User: The target is a LuxR-family bacterial regulatory protein from Oxalobacteraceae, possibly just one domain of it, and the binder is a nanobody.

Target: MYILENRPLMLAPREQGYLLRVIEAAPRAGGSHDLFLWTQGEFQALLPHQIMVCLHFDGAGQVRHAACLHGGTADAALLGRLADPQRGLAPRLARHHRCSGGAAPPPALLEELRHTGLQHMMGRGSDDLPGGASFFALFGLPQAPAAQQLYLLDLLLPYLHMALLRLAGGPAAAPAMRAASVREVEILRWVKEGKSNHEIGAILGISGWTVKSHLQRIYKLLEVANRTQAVSRGIALRWFEQHAA

Starting nanobody: QVQLQESGGGLVQAGGSLRLSCTTSGFTFSILGLSWFRQAPGEEREFVGAISAVGGSTDYADSVKGRFTISRDNAKNTFYLQMNSLKTEDTAVYYCAASKFTFLPGRNPENYEYWGQGTQVTVSS

Folding the sequences together gives this model.
């Protein structure tokens, strides 16, 4: 049960049926046209809108892919105003959403929206889903979004996210972690070769205690508990593959 | 319905240049996300480069970056691929592709609803 403003939300049987059919159809949305069609049937009955902007972000927070799902003749100025990666309303709403924990759009952005003629909007991000962050903005709603529509968008978000990942060419790079330092790779390489902390220290010209400190940081970086796991993870992440200079 | 037609393919010596054109009809050109792909025999289609619907932002495959340039002329409903410093590895059938839904075009062929027939580019030593 989803609770908004301390009230439980319940779907009528008709809405439950629409939602189930929308979810059932989601895996068949293989390309951009299929995604658009998917948003037009019972999806429109649940979440009426004129234009949807779908954004996928890279690990640096830049827009990696942008789809703009529209049914009528849209002009280039409107599309740019909504979806331009630098200045568009949707990327700016995505940044606001992330920074504010999902608070309502600022009045300045709502005023810009009025000038487009696409009154009322809602949007949701997927920062906590695998594959990199995404954001979905629905513009041109017939009325201000109600609690039920926000709830429905939250339920549909994983399906929108997975469809967008397919269009973007798959998930963003493997789990976002800082790059390993040269020293960390060197240390883990000697661990792979069976060297003790003392032996590694002698090889690298540092104390065994310093080697232990580096290993603690490596374990945290790799999300592992011991040397064997660290070596395994390093092999899986191809840390030891080196090119001649 | 959008229709795409490539032209400008042919035989060229390594180190040479060639310019491909893609003309469109049946939709508003200025809002199309546009891309070039290529396919050598027995291989899958490979992304070459793309240009956004608005703003002129481009993306290129690493294998062609610095050698190929994509541009669009909205007045002529025409999309271009200028290929310089051609290599034998560039030999392929080149396809233009379009999407009315992809504002910032992606490298996945599934982003594109419309495809041209293809034009052969052959680079000889």
């Amino acid at each position: 049960m989803y609770i908004l403003e301390n009230r439980p939300l319940m779907l009528a049987p008709r809405e439950q049926g629409y939602l189930l059919r929308v979810i059932e159809a989601a895996p068949r949305a293989g390309g951009s046209h299929d995604l658009f069609l998917w948003t037009q049937g019972e999806f429109q009955a649940l979440l009426p809108h004129q234009i949807m902007v779908c954004l996928h972000f890279d690990g640096a927070g830049q827009v990696r892919h942008a789809a703009c799902l529209h049914g009528g003749t849209a002009d280039a100025a409107l599309l740019g105003r909504l979806a331009d990666p630098q200045r568009g309303l949707a990327p700016r709403l995505a940044r606001h959403h992330r920074c504010s924990g999902g608070a309502a759009p600022p009045p300045a952005l709502l005023e810009e929206l009025r000038h487009t003629g696409l009154q009322h909007m809602m949007g949701r991000g997927s920062d906590d889903l695998p594959g990199g962050a995404s954001f979905f903005a629905l513009f041109g709603l017939p009325q201000a979004p109600a609690a039920q529509q926000l709830y429905l968008l939250d339920l549909l978000l994983p399906y929108l996210h997975m469809a967008l990942l397919r269009l973007a060419g798959g998930p963003a790079a493997a789990p976002a972690m800082r790059a390993a330092s040269v020293r960390e790779v060197e240390i883990l390489r000697w661990v792979k070769e069976g060297k003790s902390n003392h032996e590694i220290g002698a090889i690298l010209g540092i104390s065994g205690w310093t080697v232990k400190s580096h290993l603690q940081r490596i374990y945290k970086l790799l999300e592992v508990a011991n040397r064997t796991q660290a070596v395994s993870r390093g092999i899986a992440l191809r840390w030891f593959e080196q090119h001649a200079a | 319905q959008v229709q795409l037609q490539e032209s400008g393919g042919g035989l060229v010596q390594a180190g040479g240049s060639l310019r491909l054109s893609c003309t469109t009809s049946g939709f508003t050109f200025s809002i199309l996300g546009l891309s070039w792909f290529r396919q050598a025999p027995g291989e899958e289609r490979e992304f070459v480069g793309a240009i956004s619907a608005v703003g002129g932002s481009t993306d290129y495959a690493d294998s062609v970056k610095g050698r190929f340039t994509i541009s669009r002329d909205n007045a002529k409903n025409t999309f271009y691929l200028q290929m310089n410093s051609l290599k034998t590895e560039d030999t392929a059938v080149y396809y233009c592709a379009a999407s009315k839904f992809t504002f910032l075009p992606g490298r996945n062929p599934e982003n594109y609803e419309y495809w041209g027939q293809g034009t052969q580019v052959t680079v000889s030593s």

Where do they meet?

Model: The nanobody's CDR3 pairs with a target strand at Ala66 and Cys68, and reaches helices around Ser32 and Leu167. CDR1 and CDR2 rest on the helix carrying target Ala76. Numbering is sequential along each chain, not by an antibody scheme. All structures and binding outcomes here are computed, and none is measured.

User: What does E110N do? Binder Glu110 shares a backbone hydrogen bond with target Ser32.

Model: The swap is computed to be favorable, so this candidate becomes the incumbent, the design to beat. Asn110 keeps the same bond, so contacts don't explain the gain. Shedding a negative charge may help.

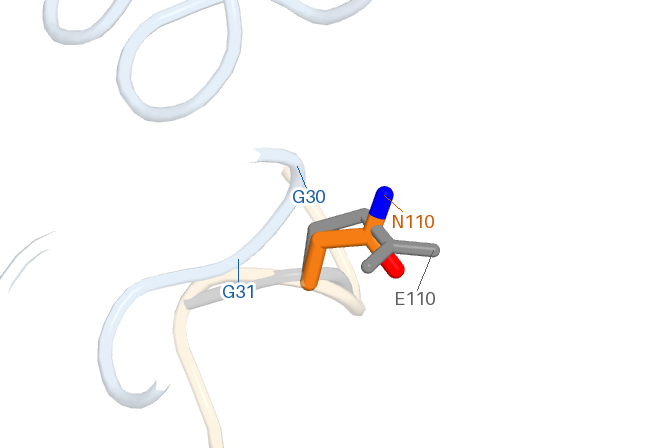
E110N beside target Gly30 and Gly31, with the old side chain gray, the new one orange and target residues blue. In every panel, a dashed line is a polar contact in that particular model; a bond that most other predictions lack is treated as absent in the text.

User: And F101V? Binder Phe101 lies against target Ser32, His33, Phe36 and Leu69, its backbone paired with Cys68.

Model: That is computed to be unfavorable. Valine keeps the pairing but no longer reaches His33, and binder Lys100 loses its backbone bond to target His70. A short side chain probably underfills the ring's space.

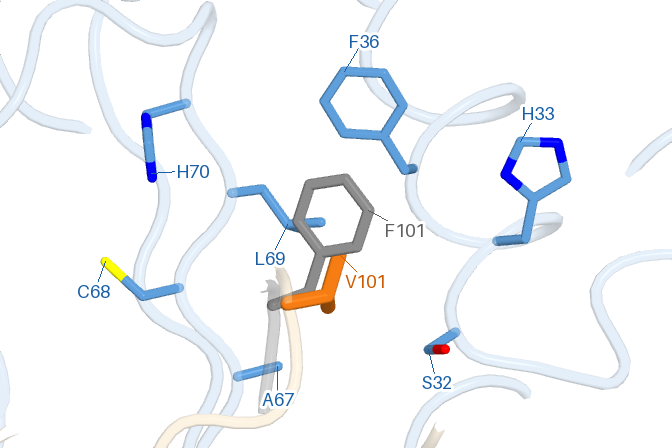
F101V among target Ser32, His33, Phe36 and Leu69.

User: What about R107D? Binder Arg107 has no lasting contact with the target.

Model: It is computed to be strongly unfavorable, and no reliable binding arrangement emerges. Direct contacts offer no explanation, though reversing the charge might disturb the loop or its electrostatic fit.

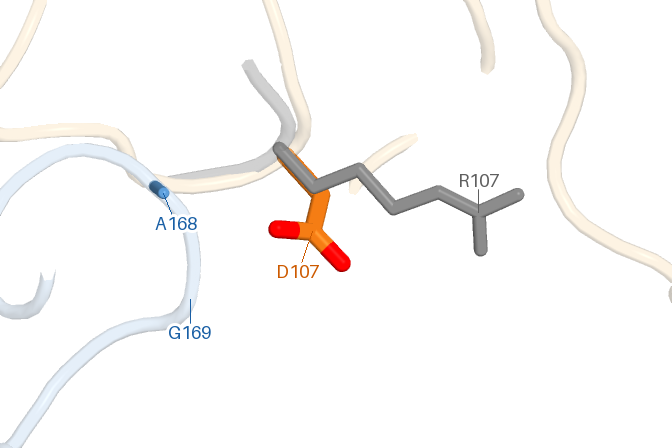
R107D laid onto the incumbent's pose, near target Ala168 and Gly169.

User: How does F101M/T102S fare? Phe101 has the contacts just described, while binder Thr102 grazes target Ser32, His65 and Ala66.

Model: The pair is computed to be strongly unfavorable, and the nanobody cannot be placed with confidence. Trading a flat ring for a flexible chain is a plausible cause, but neither swap is tested alone.

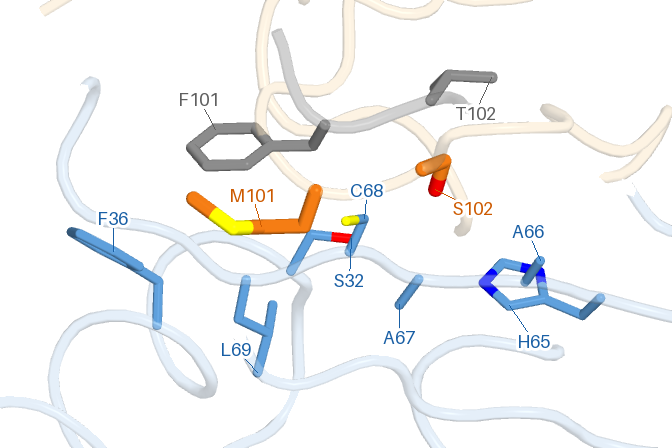
F101M/T102S with target Ser32, Phe36, His65 and Leu69.

User: And V54I/F103V? In CDR2, Val54 touches target Ala76. In CDR3, Phe103 pairs with the backbone of target Ala66 and contacts Ala66, Leu79, Gly80, Ala83 and Asp84.

Model: This candidate is computed to be favorable, and both swaps carry forward. Ile54 takes over Leu79 and Asp84, while Val103 keeps the backbone bond and nestles against target Ala66, Ala67, Cys68 and Ala83. Binder Asn110 gains contacts with target Gly30 and Gly31, and binder Asn111 bonds to target His65. Valine's preference for strands may suit the pairing while isoleucine covers the helix, but the credit cannot be divided.

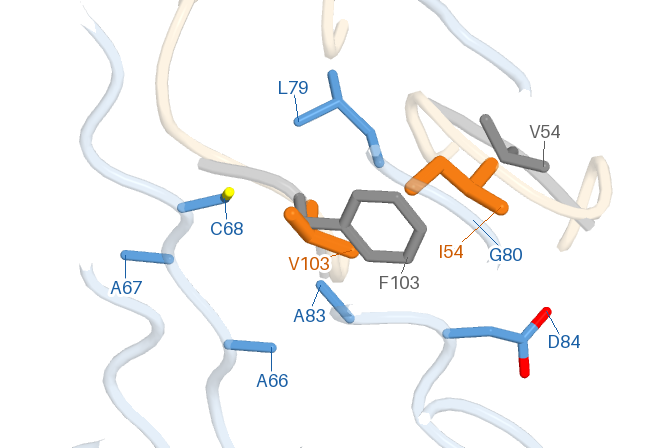
V54I/F103V with target Ala66, Cys68, Leu79, Ala83 and Asp84.

User: What happens with L104F? Binder Leu104 touches target Val63, Arg64, His65, Ala66 and Pro85, with a backbone bond to Ala66.

Model: It is computed to be unfavorable. Phenylalanine keeps the bond but loses Val63. Binder Ile54 also parts from target Asp84, and binder Asn110 from target Gly30 and Gly31. The rigid ring probably fits less well and nudges its neighbors.

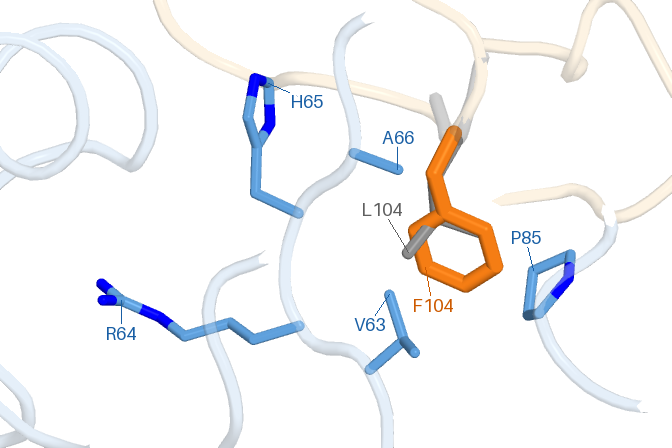
L104F against target Val63 through Ala66 and Pro85.

User: And T102M? In the incumbent, Thr102 only brushes target His65 and Ala66.

Model: The effect is computed to be about neutral, so threonine stays. Methionine reaches target Ser32, Ala67 and Leu167, but binder Phe101 loses Ser32, and binder Val103 trades target Ala67 and Cys68 for Pro85. Gains and losses seem to cancel.

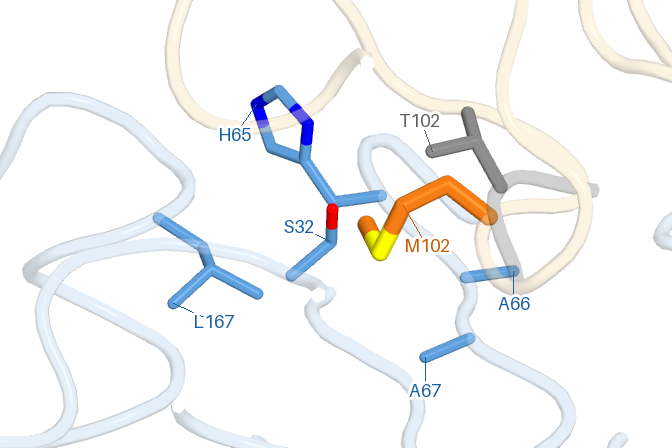
T102M with target Ser32, Ala67 and Leu167.

User: What about S30F/N111Y? Ser30 in CDR1 skims target Ala76, and binder Asn111 hydrogen-bonds to target Ser32, His65 and the Leu167 backbone.

Model: Together they are computed to be unfavorable. Phe30 settles on Ala76, and Tyr111 leans on target His65, Leu167 and Ala168 but drops the bond to Leu167. The nanobody shifts, pulling its Ile31 off target Ala76 and Leu79. Either bulky ring could be responsible.

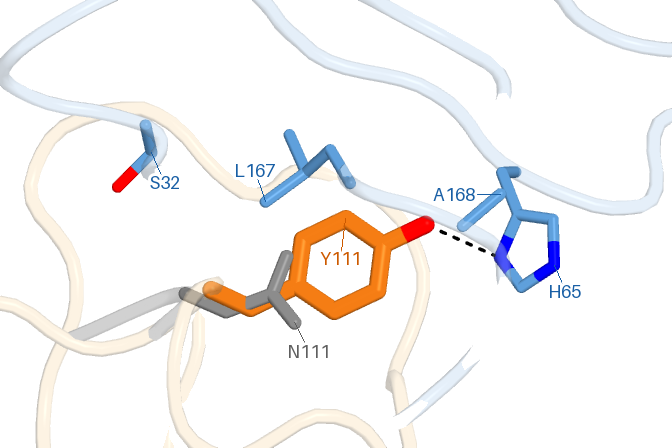
N111Y with target Ser32, His65, Leu167 and Ala168.

User: How about V103A? Binder Val103 sits against target Ala66, Ala67, Cys68 and Ala83.

Model: This swap is computed to be unfavorable. Alanine keeps only its contact and backbone bond with Ala66, and binder Asn110 and Asn111 lose their bonds to target Gly30 and His65, respectively. A methyl group is probably too small to seat the loop.

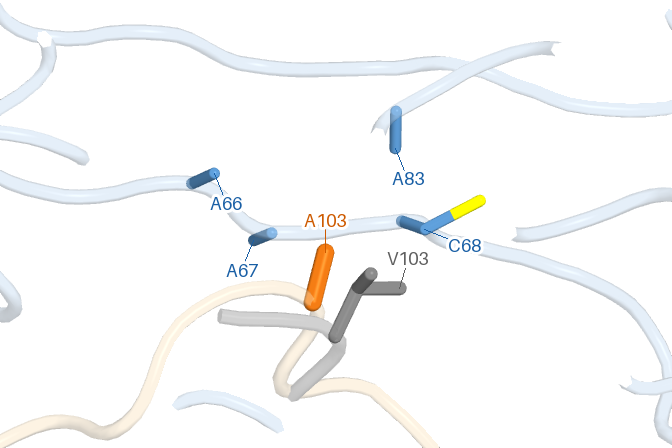
V103A, with the old binder laid onto the new pose, beside target Ala66, Ala67, Cys68 and Ala83.

User: And L104W/N110Y? Binder Leu104 spans target Val63 through Ala66 plus Pro85, while binder Asn110 engages target Gly30, Gly31 and Ser32.

Model: The combination is computed to be strongly unfavorable. Trp104 loses target Arg64 and His65, and Tyr110 leaves its old partners for target Pro171 and Leu237. The nanobody moves, and its Ile31 again lifts off target Ala76 and Leu79. Extra bulk at either position may force the rearrangement.

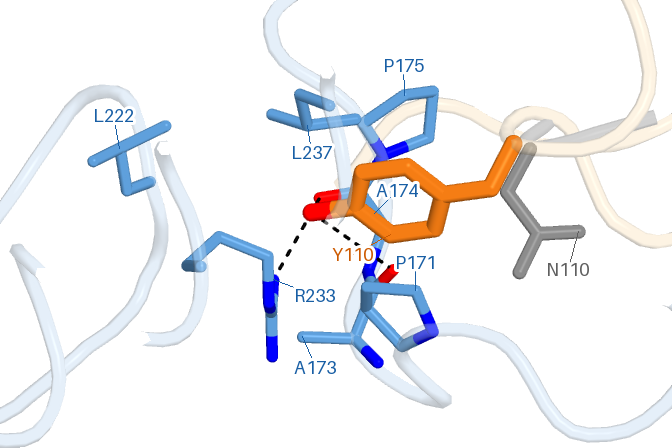
N110Y, with the old binder laid onto the new pose, near target Pro171 and Leu237.

User: What does N110D/N111D do? Both binder asparagines bond to target Ser32; Asn110 also bonds to the target backbone at Gly30, and Asn111 to His65 and the Leu167 backbone.

Model: It is computed to be strongly unfavorable, leaving no trustworthy model of the complex. Aspartate's side chain cannot donate a hydrogen bond to a backbone carbonyl as asparagine's can. That loss, or the added negative charge, may be the cause.

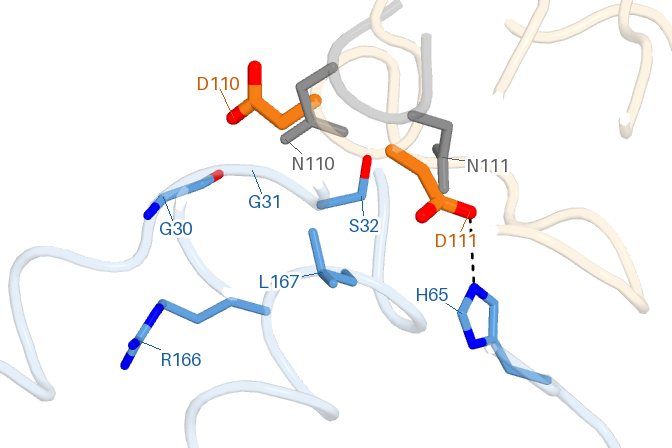
N110D/N111D with target Gly30, Ser32, His65 and Leu167.

User: And F101W? Binder Phe101 now touches target Ser32, Phe36 and Leu69, still paired with Cys68.

Model: Tryptophan is computed to be unfavorable. It adds packing with target His33 and Cys68 and a bond to the His70 backbone, but binder Leu104 loses target Pro85 and binder Asn110 loses target Gly31. The larger ring may gain local contact at the expense of the loop's overall fit.

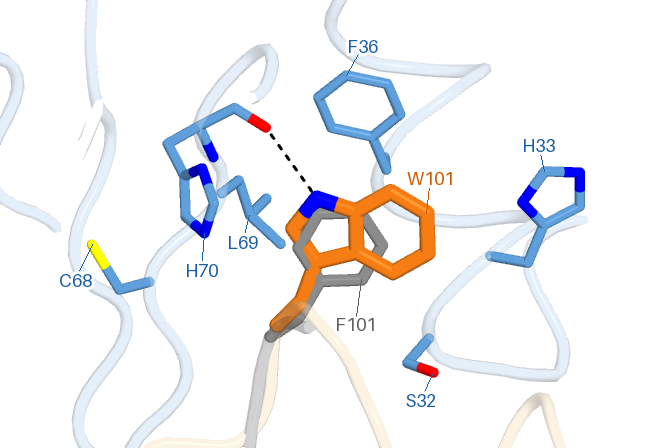
F101W among target His33, Phe36, Cys68, Leu69 and His70.

User: What about L104N, replacing the binder leucine that covers target Val63 through Ala66 and Pro85?

Model: That candidate is computed to be strongly unfavorable. Asn104 makes backbone bonds to target His65 and Ala66 but packs only against Ala66. Binder Phe101 and Val103 lose some packing too. A small polar amide probably cannot replace leucine's nonpolar surface.

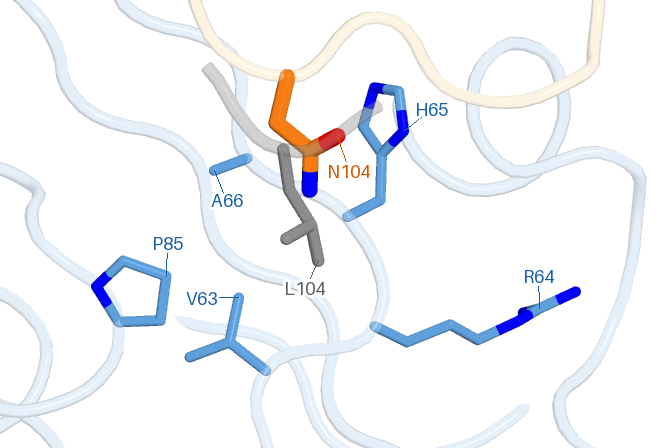
L104N with target Val63, His65, Ala66 and Pro85.

User: And V103H, where the binder's valine meets target Ala66, Ala67, Cys68 and Ala83?

Model: Histidine is computed to be strongly unfavorable. The backbone bond to Ala66 survives, but packing shrinks to Cys68, and binder Asn110 and Asn111 lose hydrogen bonds. A polar ring seems poorly matched to this alanine-lined patch.

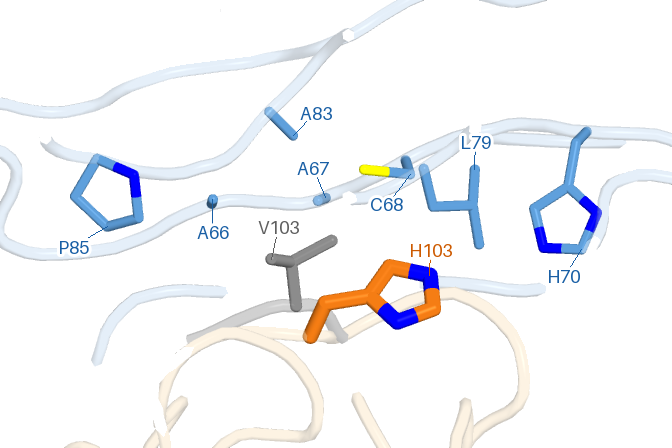
V103H with target Ala66, Ala67, Cys68 and Ala83.

User: How does G106S fare? Binder Gly106 makes no consistent target contact.

Model: It is computed to be favorable and joins the incumbent. Ser106 only grazes target His65, and binder Asn108 gains a bond to the target's Leu167 backbone. However, binder Val103 loses target Cys68, and binder Leu104 and Asn110 lose their bonds to target Ala66 and Gly30. The contacts don't clearly explain the gain; serine may restrain a flexible loop.

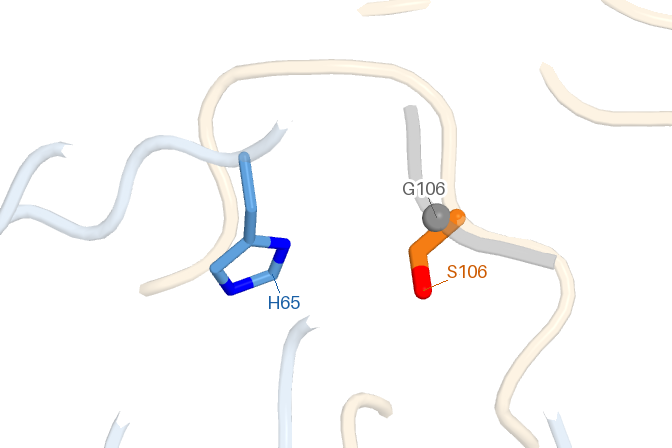
G106S beside target His65.

User: And N110H? Binder Asn110 now has just its backbone bond with target Ser32.

Model: The swap is computed to be roughly neutral, so asparagine stays. His110 keeps that bond, while binder Val103 loses target Ala83. A backbone contact can presumably tolerate either of these largely uncharged side chains.

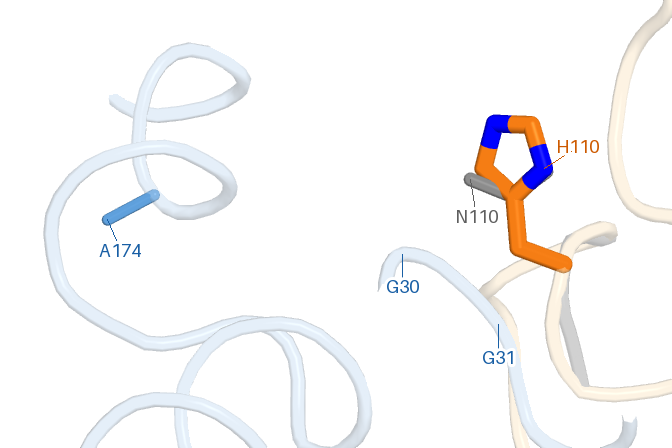
N110H near target Gly30, Gly31 and Ala174.

User: Which candidate is best overall?

Model: The one carrying V54I/F103V/G106S/E110N is computed to be strongly favorable relative to the start, with a confidently predicted interface.

Its sequence: QVQLQESGGGLVQAGGSLRLSCTTSGFTFSILGLSWFRQAPGEEREFVGAISAIGGSTDYADSVKGRFTISRDNAKNTFYLQMNSLKTEDTAVYYCAASKFTVLPSRNPNNYEYWGQGTQVTVSS

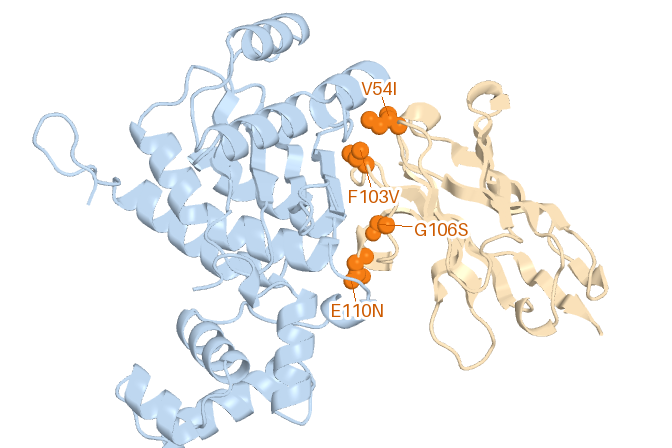
The whole final complex, with the target pale blue, the binder pale orange and the V54I/F103V/G106S/E110N side chains as orange spheres.

User: So what does this target want from a binder?

Model: The predictions favor a closely fitted nonpolar stretch of CDR3 along the target strand. That means phenylalanine at binder position 101 against target Phe36 and Leu69, valine at 103 against Ala66, Ala67 and Ala83, and leucine at 104 against Val63 and Pro85. Binder Ile31 and Ile54 cover the helix around target Leu79, although Ile54 is only assessed alongside Val103.

Further along CDR3, they favor serine at 106, arginine kept at 107, and asparagine or histidine at 110. Binder Asn108 and Asn111 bond to the target backbone around Leu167, and binder Glu113 to target Ser32.

They disfavor shrinking or enlarging the nonpolar core, putting polar residues at 103 or 104, and adding negative charge around 107 to 111. Tyrosines at 110 and 111 also look risky, though each appears only in a paired swap.